User: How does this starting minibinder sit on its target, an AMP-binding protein from Alteromonadales?

Target: GQSLTYKELDRRANQLAHYLRNIHGVGPDKLVGVCLERGFEMVISIMGILKAGGAYVPLDPSYPGSRLAYMVKDACMDTVLTVSSVSSRLPEGEFTQVLLDELTLLDGYSEASPKVIDTAVTSDNLAYVIYTSGSTGQPKGVMVEH

Starting design: GPPNREEILEIKLKALEEFRDELGFEVTEEDVRQAVEQLDDPRVVANAEVAKDSEDEKEIADHGFIGLVTLLYNYFQRNQ

The two are predicted to dock like this:
Amino acid sequence: GQSLTYKELDRRANQLAHYLRNIHGVGPDKLVGVCLERGFEMVISIMGILKAGGAYVPLDPSYPGSRLAYMVKDACMDTVLTVSSVSSRLPEGEFTQVLLDELTLLDGYSEASPKVIDTAVTSDNLAYVIYTSGSTGQPKGVMVEH
Amino acid sequence: GPPNREEILEIKLKALEEFRDELGFEVTEEDVRQAVEQLDDPRVVANAEVAKDSEDEKEIADHGFIGLVTLLYNYFQRNQ
Repeated sequence: GQSLTYKELDRRANQLAHYLRNIHGVGPDKLVGVCLERGFEMVISIMGILKAGGAYVPLDPSYPGSRLAYMVKDACMDTVLTVSSVSSRLPEGEFTQVLLDELTLLDGYSEASPKVIDTAVTSDNLAYVIYTSGSTGQPKGVMVEH
Repeated sequence: GPPNREEILEIKLKALEEFRDELGFEVTEEDVRQAVEQLDDPRVVANAEVAKDSEDEKEIADHGFIGLVTLLYNYFQRNQ
């Protein structure tokens, strides 16, 4: 398998954070989907979204398409991070898929962490929204702040 | 009620054992112990309550992984 040091993950996550801020307008209370298998891409995605000041929304690719569609619509996501092998699991919709396995995507971006003052994120802003099936059978978004 | 610090540690150490190979970076049990020790308020780990709301083993596993990643992120960012 592939294993990175935390510093290597951090550098890639910093580049992703700058990309997300500059290209996709990610910042406080902006929800970004993460449709990935568990692994370093998911870790980098979570780190990058948080560093950008946004909130991540996990979208397990093994869930039925109707559940994924419900979650994307319910959270009003504009952007979903994924990889080419998984992207077909995502519903059609008015959002942009960012394919992390296209390796040159991040090359021109800074490896330094975005400054807190530049992101404007505070402890009152969302860090993540996690959907559960709950006892009622409908997915419910549980919100957690930074 | 919400889990105390010792219960949180047990949950996160179990998550590390289950997901170590899927993290993509090296993490020790000591890293997890320090991360839990540095939590400002044991009630802040709302992710443990999210896991309890799920009735699906896959959802529970995904939430466990994500909770572990988020805990470690906060720890490593604070200690760089």

Advisor: The binder's helix 4 runs across the target from Ser62 to Tyr6, covering a hydrophobic patch around Val43 and Ile46. Helix 1 meets the target's Arg38, the following loop lies against its Leu4, and helix 3 reaches its Val142. All structures and outcomes here are computed predictions, with no assay behind them.

User: How is binding expected to change with Leu23 to Gln, Val69 to Ala and Tyr73 to Arg?

Advisor: It is predicted to erode sharply, with no reliable pose. On helix 4, Val69 covers the target's Val43 and Ile46, and Tyr73 its Met47, Leu50 and Lys51; Leu23 in helix 1 only grazes the surface. Smaller or more polar side chains probably suit this greasy patch poorly, though no change is isolated.

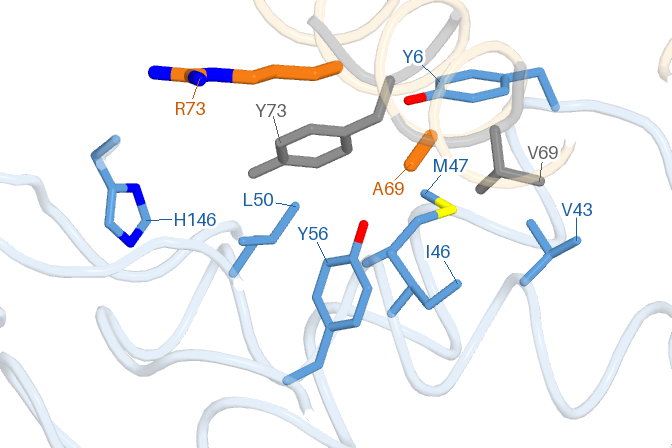
Tyr73 to Arg and Val69 to Ala, overlaid on the earlier pose near Val43, Ile46 and Met47, with old side chains gray, new ones orange and target residues blue. Each close-up shows one of several predicted models, with close polar atoms joined by dashes; a bond that most other predictions lack is treated as absent in the text.

User: True or false: Glu22 to Leu, Phe65 to Trp and Phe76 to Leu together strengthen binding.

Advisor: False; predicted binding gets much weaker. Leu22 in helix 1 gives up the salt bridge to the target's Arg38, though the binder's Glu18 forms one instead. Trp65 spreads onto the target's Gly39 and Val43, and Leu76 still meets its Tyr6. The binder's Gly24 loses its backbone hydrogen bond to Leu4, so the bulkier ring may be displacing neighbours.

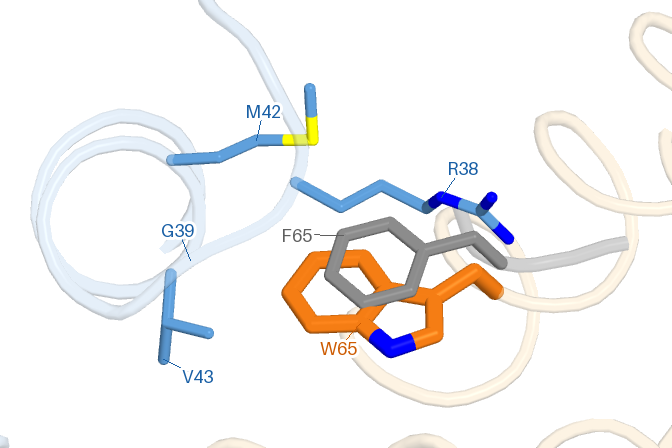
Phe65 to Trp beside the target's Arg38, Gly39, Met42 and Val43.

User: Is binding worse or better with Asp62 to Trp, Phe76 to Gly and Gln77 to Met, all in helix 4?

Advisor: Worse, by prediction. Trp62 trades a salt bridge with the target's Arg38 for packing there and on Met42, Pro58 and Asp60. Gly76 has no side chain to cover the target's Tyr6, and Met77 cannot reproduce glutamine's hydrogen bonds to Asp10 and Lys51. Any of these losses could contribute.

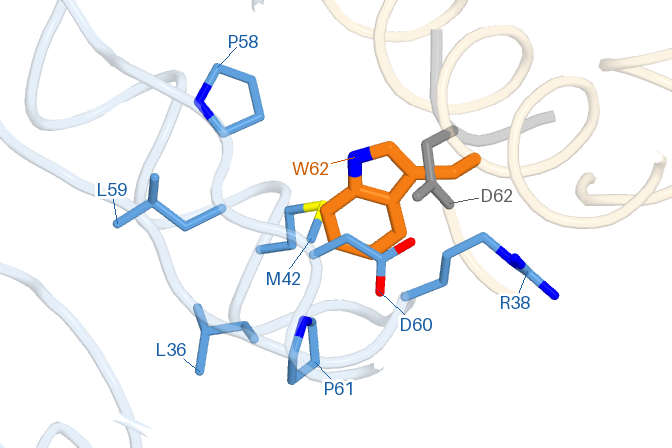
Asp62 to Trp near the target's Arg38, Met42, Pro58 and Asp60.

User: Does Lys58 to Asn compromise recognition of the target?

Advisor: No, modelled recognition is essentially unaffected. This helix 4 residue swaps a hydrogen bond with the target's Ser62 for one with Asp60, plausibly an even exchange. The starting design remains the current lead.

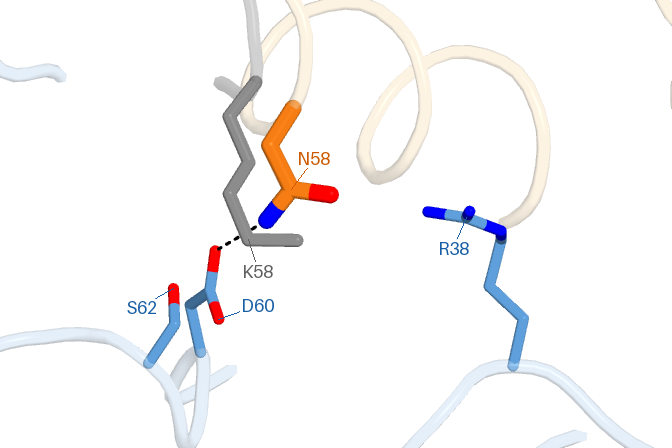
Lys58 to Asn near the target's Arg38, Asp60 and Ser62.

User: Predict the outcome of His63 to Arg on complex formation.

Advisor: Complex formation is predicted to be favoured, making this the current lead. Arg63 on helix 4 keeps histidine's packing against the target's Ile130 and adds a hydrogen bond to the Tyr131 backbone, probably thanks to its longer reach. The binder's Glu26 also gains a backbone hydrogen bond with the target's Leu4.

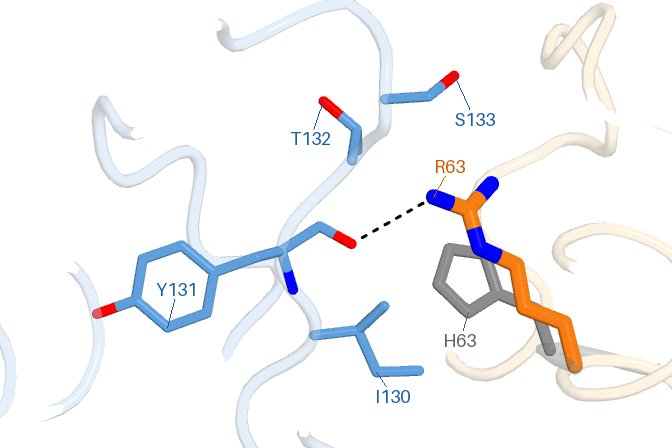
His63 to Arg beside the target's Ile130 and Tyr131.

User: What does Asn47 to Leu do to binding?

Advisor: It leaves predicted binding much as it is. Asn47 in helix 3 only skims the target, whereas leucine rests on its Tyr128 and Ile130. The binder's Glu59 meanwhile loses a hydrogen bond to Ser133, which may offset that gain. The change is not kept.

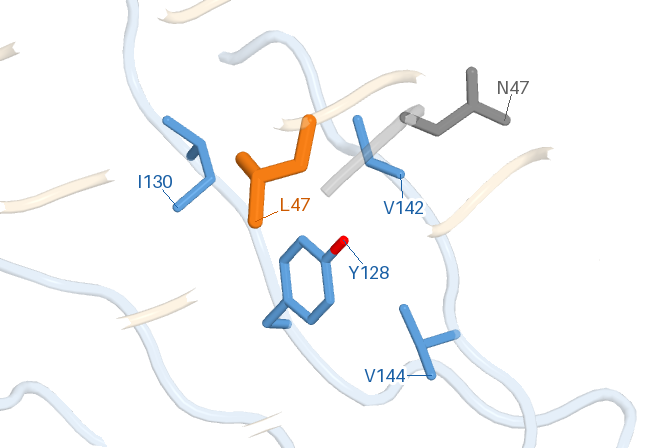
Asn47 to Leu near the target's Tyr128, Ile130 and Val142.

User: True or false: Asn47 to Leu with Arg78 to Asn strengthens binding.

Advisor: False; computed binding is essentially unchanged. Position 78 in helix 4 has no lasting contact with either side chain. Here Leu47 has none either, suggesting its packing is marginal in this design.

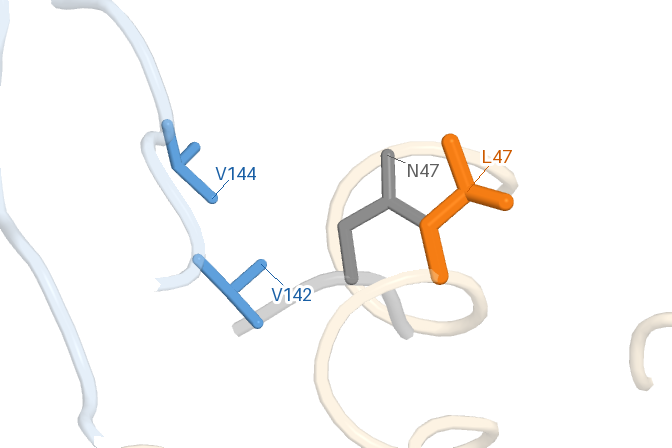
Asn47 to Leu near the target's Val142 and Val144.

User: Is binding worse or better with Ala48 to Leu and Asp62 to Asn?

Advisor: Neither; it is predicted to stay about level. Leu48 in helix 3 finds no stable partner. Asp62 pairs with the target's Arg38 but sits near its negative Asp60, while neutral asparagine hydrogen bonds to both. Losing an attraction and a repulsion together may balance out.

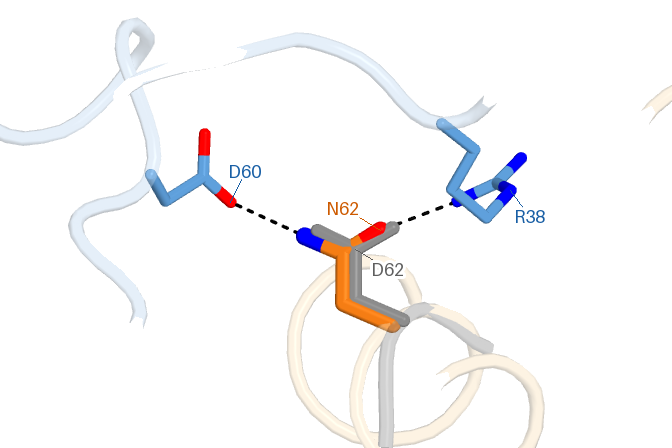
Asp62 to Asn with the target's Arg38 and Asp60.

User: Do Ile66 to Glu and Thr70 to Ile compromise recognition?

Advisor: No, predicted recognition improves, and both join the current lead. On helix 4, Ile70 replaces a hydrogen bond to the target's Tyr56 with packing on Tyr56 and Tyr128, rings that suit a hydrophobic partner. Glu66 keeps the target's Ile46 and Pro58 but loses Met42 and Tyr56. Ile70 looks the likelier contributor, but neither is tested alone. Arg63 also loses its bond to the target's Tyr131, so that bond seems dispensable.

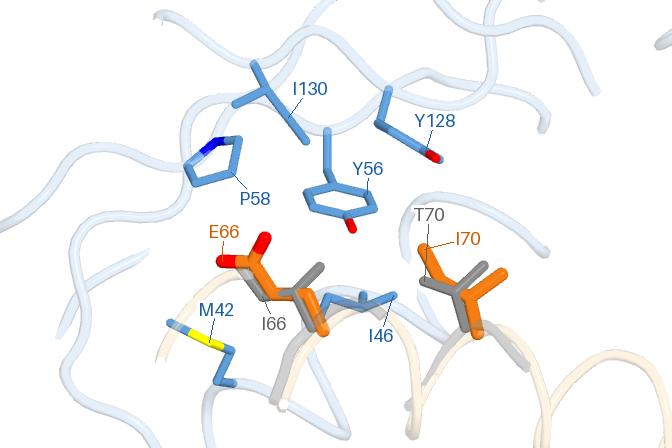
Ile66 to Glu and Thr70 to Ile near the target's Ile46, Tyr56, Pro58 and Tyr128.

User: Predict how Phe25 to Lys affects complex formation.

Advisor: Complex formation is predicted to be strongly disfavoured. This loop phenylalanine nestles among the target's Leu4, Tyr6, Leu9 and Val43, whereas lysine only brushes Ser3 and Leu4. The binder's Gly24 and Glu26 lose their backbone bonds to Leu4, and Glu22 its salt bridge. The ring apparently anchors the whole loop.

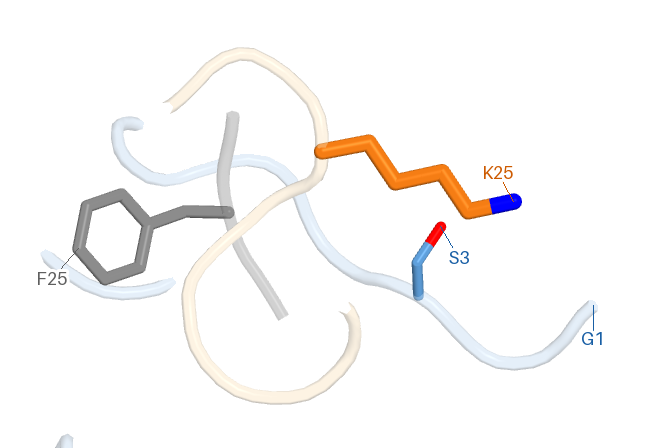
Phe25 to Lys near the target's Gly1 and Ser3, with the old binder overlaid on the new pose.

User: How do Ala46 to Lys, Asn47 to Leu and Ala48 to Leu change binding?

Advisor: They boost predicted binding, and all enter the current lead. Along helix 3, position 46 moves from the target's Tyr128 to Val144, Leu47 covers Tyr128 and Ile130, and Leu48 holds no contact. The binder's Arg43 also settles onto the target's Ala127, Tyr128 and Val144. Neither leucine helps in earlier candidates, so the gain may come from Lys46, the combination, or having Ile70 nearby.

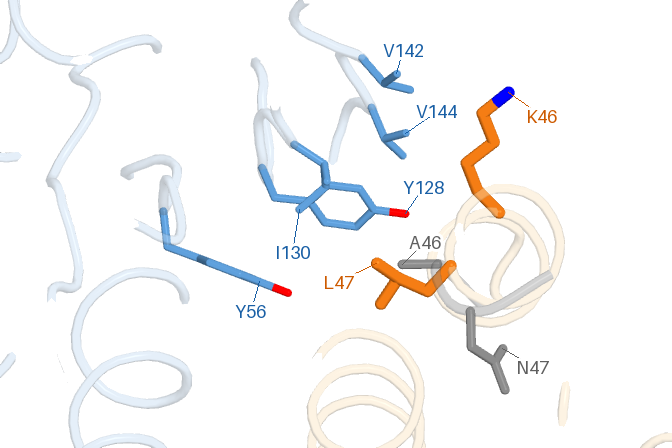
Asn47 to Leu and Ala46 to Lys near the target's Tyr128, Ile130 and Val144.

User: True or false: Glu59 to Asp strengthens binding.

Advisor: False; modelled binding hardly moves. The shorter acid on helix 4 leaves the target's Thr132 and just grazes its Tyr63, suggesting that the Thr132 contact adds little. Glu59 stays.

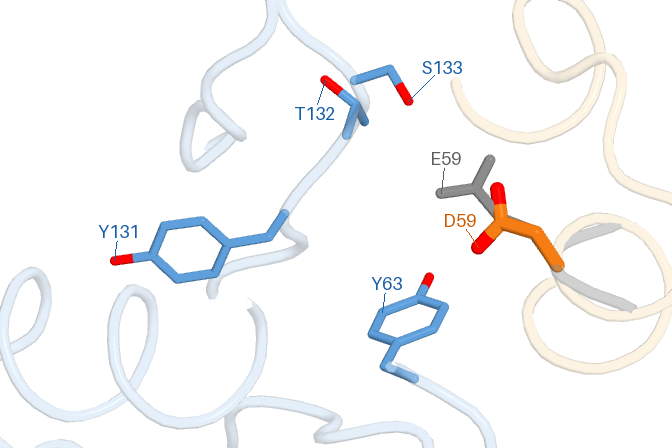
Glu59 to Asp near the target's Tyr63, Thr132 and Ser133.

User: Is binding worse or better with Phe19 to Met and Gly24 to Ala?

Advisor: Much worse, in the prediction. Met19 in helix 1 loses the ring's contact with the target's Arg38, and Ala24 loses the backbone hydrogen bond to its Leu4. Glycine can adopt backbone angles that other residues resist, which this loop may need, though the two effects are not separated.

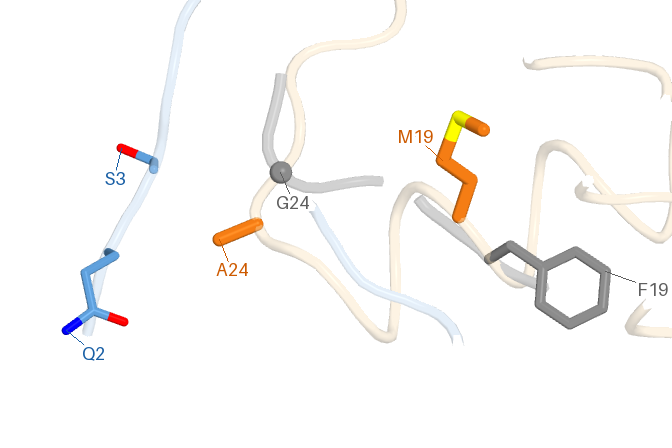
Gly24 to Ala and Phe19 to Met, with the target's Gln2 and Ser3 and the old binder overlaid on the new pose.

User: Do Gly24 to Thr, Lys58 to Leu and Phe76 to Met compromise recognition?

Advisor: Yes, predicted recognition is badly compromised. Leu58 exchanges the salt bridges lysine now makes with the target's Glu37 and Asp60 for packing on Ser62 and Tyr63. Met76 keeps the target's Tyr6 and adds Lys7 and Asp10. Thr24, like alanine, loses the bond to Leu4, and the binder's Glu22 comes off Arg38. Replacing glycine is the common suspect, though never tried alone.

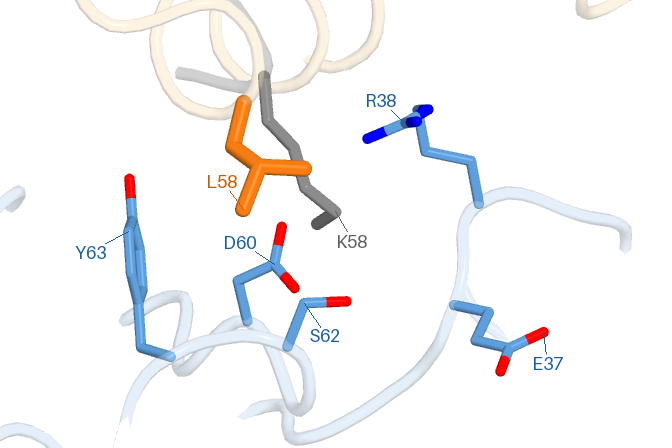
Lys58 to Leu near the target's Glu37, Asp60, Ser62 and Tyr63.

User: Predict the outcome of Phe25 to Tyr on complex formation.

Advisor: Complex formation is predicted to be disfavoured, though less than with lysine. The ring still meets the target's Leu4, Tyr6 and Leu9, and adds Thr5, but loses Val43. The hydroxyl probably fits poorly in this nonpolar pocket, which appears to reject both charge and added polarity.

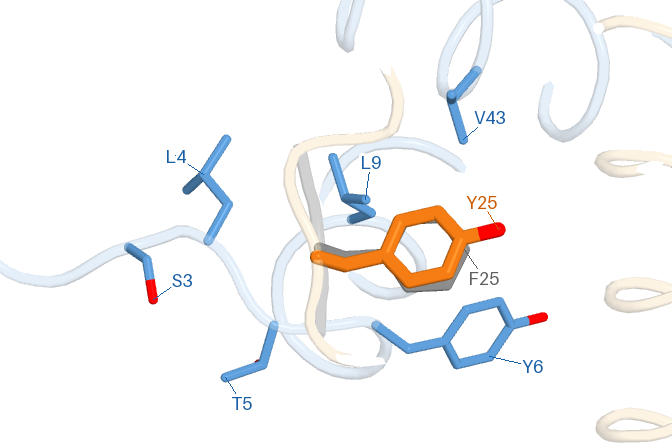
Phe25 to Tyr among the target's Leu4, Tyr6, Leu9 and Val43.

User: How does Glu22 to Asp change binding?

Advisor: It leaves computed binding about the same. Aspartate keeps the salt bridge and packing with the target's Arg38, plus the backbone hydrogen bond to its Phe40, so either length of acid seems to serve. The current lead keeps Glu22.

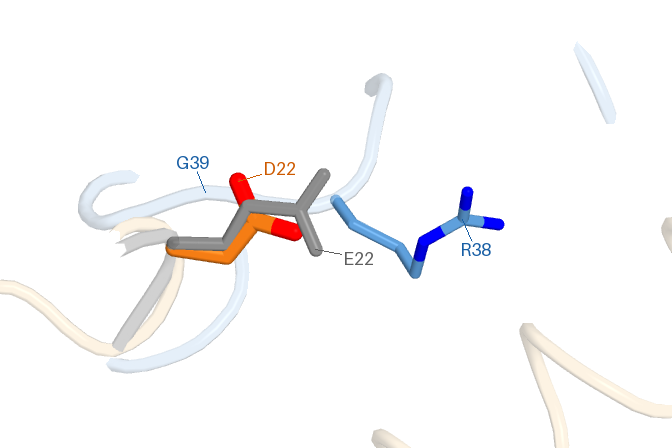
Glu22 to Asp beside the target's Arg38 and Gly39.

User: True or false: Phe19 to Asp with Leu23 to Asp strengthens binding.

Advisor: False; predicted binding gets weaker, and the pose shifts. In helix 1, Phe19 lies against the target's Arg38 and Leu23 skims its Phe40 and Val43, but neither aspartate holds a contact. The binder's Glu22 also loses its grip on Arg38 and Phe40. These hydrophobic neighbours may help position that acid.

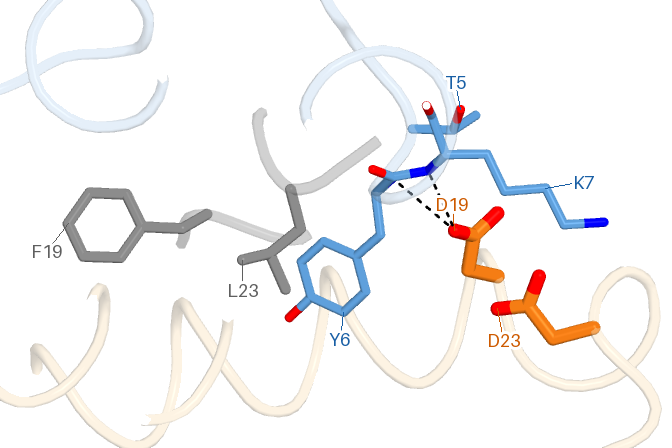
Phe19 to Asp and Leu23 to Asp, with the target's Thr5, Tyr6 and Lys7 and the old binder overlaid on the new pose.

User: Which design comes out best overall?

Advisor: The one carrying Lys46, Leu47, Leu48, Arg63, Glu66 and Ile70. It is predicted to bind far better than the start, with a confidently modelled interface.

Final design: GPPNREEILEIKLKALEEFRDELGFEVTEEDVRQAVEQLDDPRVVKLLEVAKDSEDEKEIADRGFEGLVILLYNYFQRNQ

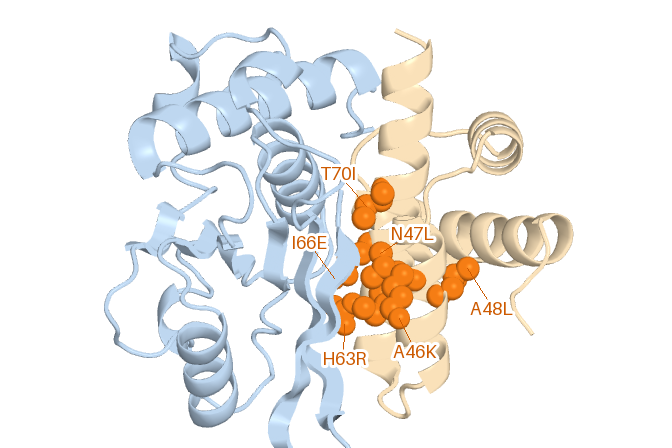
The whole final complex, with the target pale blue, the binder pale orange and side chains that differ from the start as orange spheres.

User: What does this target want from a binder?

Advisor: The predictions most clearly favour phenylalanine at binder position 25, in the pocket formed by the target's Leu4, Tyr6, Leu9 and Val43. Beside it, Gly24 and Glu26 bond to the Leu4 backbone. The target's Arg38 suits an acid at binder position 22, supported by Phe19.

On binder helix 4, they favour Phe65, Val69 and Tyr73 over the hydrophobic patch, and Phe76 and Gln77 by the target's Tyr6, although the evidence comes from grouped changes. Gains come around the target's Tyr56, Tyr128, Ile130 and Val144, with Arg63 alone and with the sets containing Ile70, Lys46 and Leu47. Binder positions 58, 59 and 62 tolerate the modest polar swaps tried.

The predictions argue against charge or a hydroxyl at position 25 and, less conclusively, against replacing Gly24, putting acids at 19 and 23, or making the central patch's partners smaller or more polar.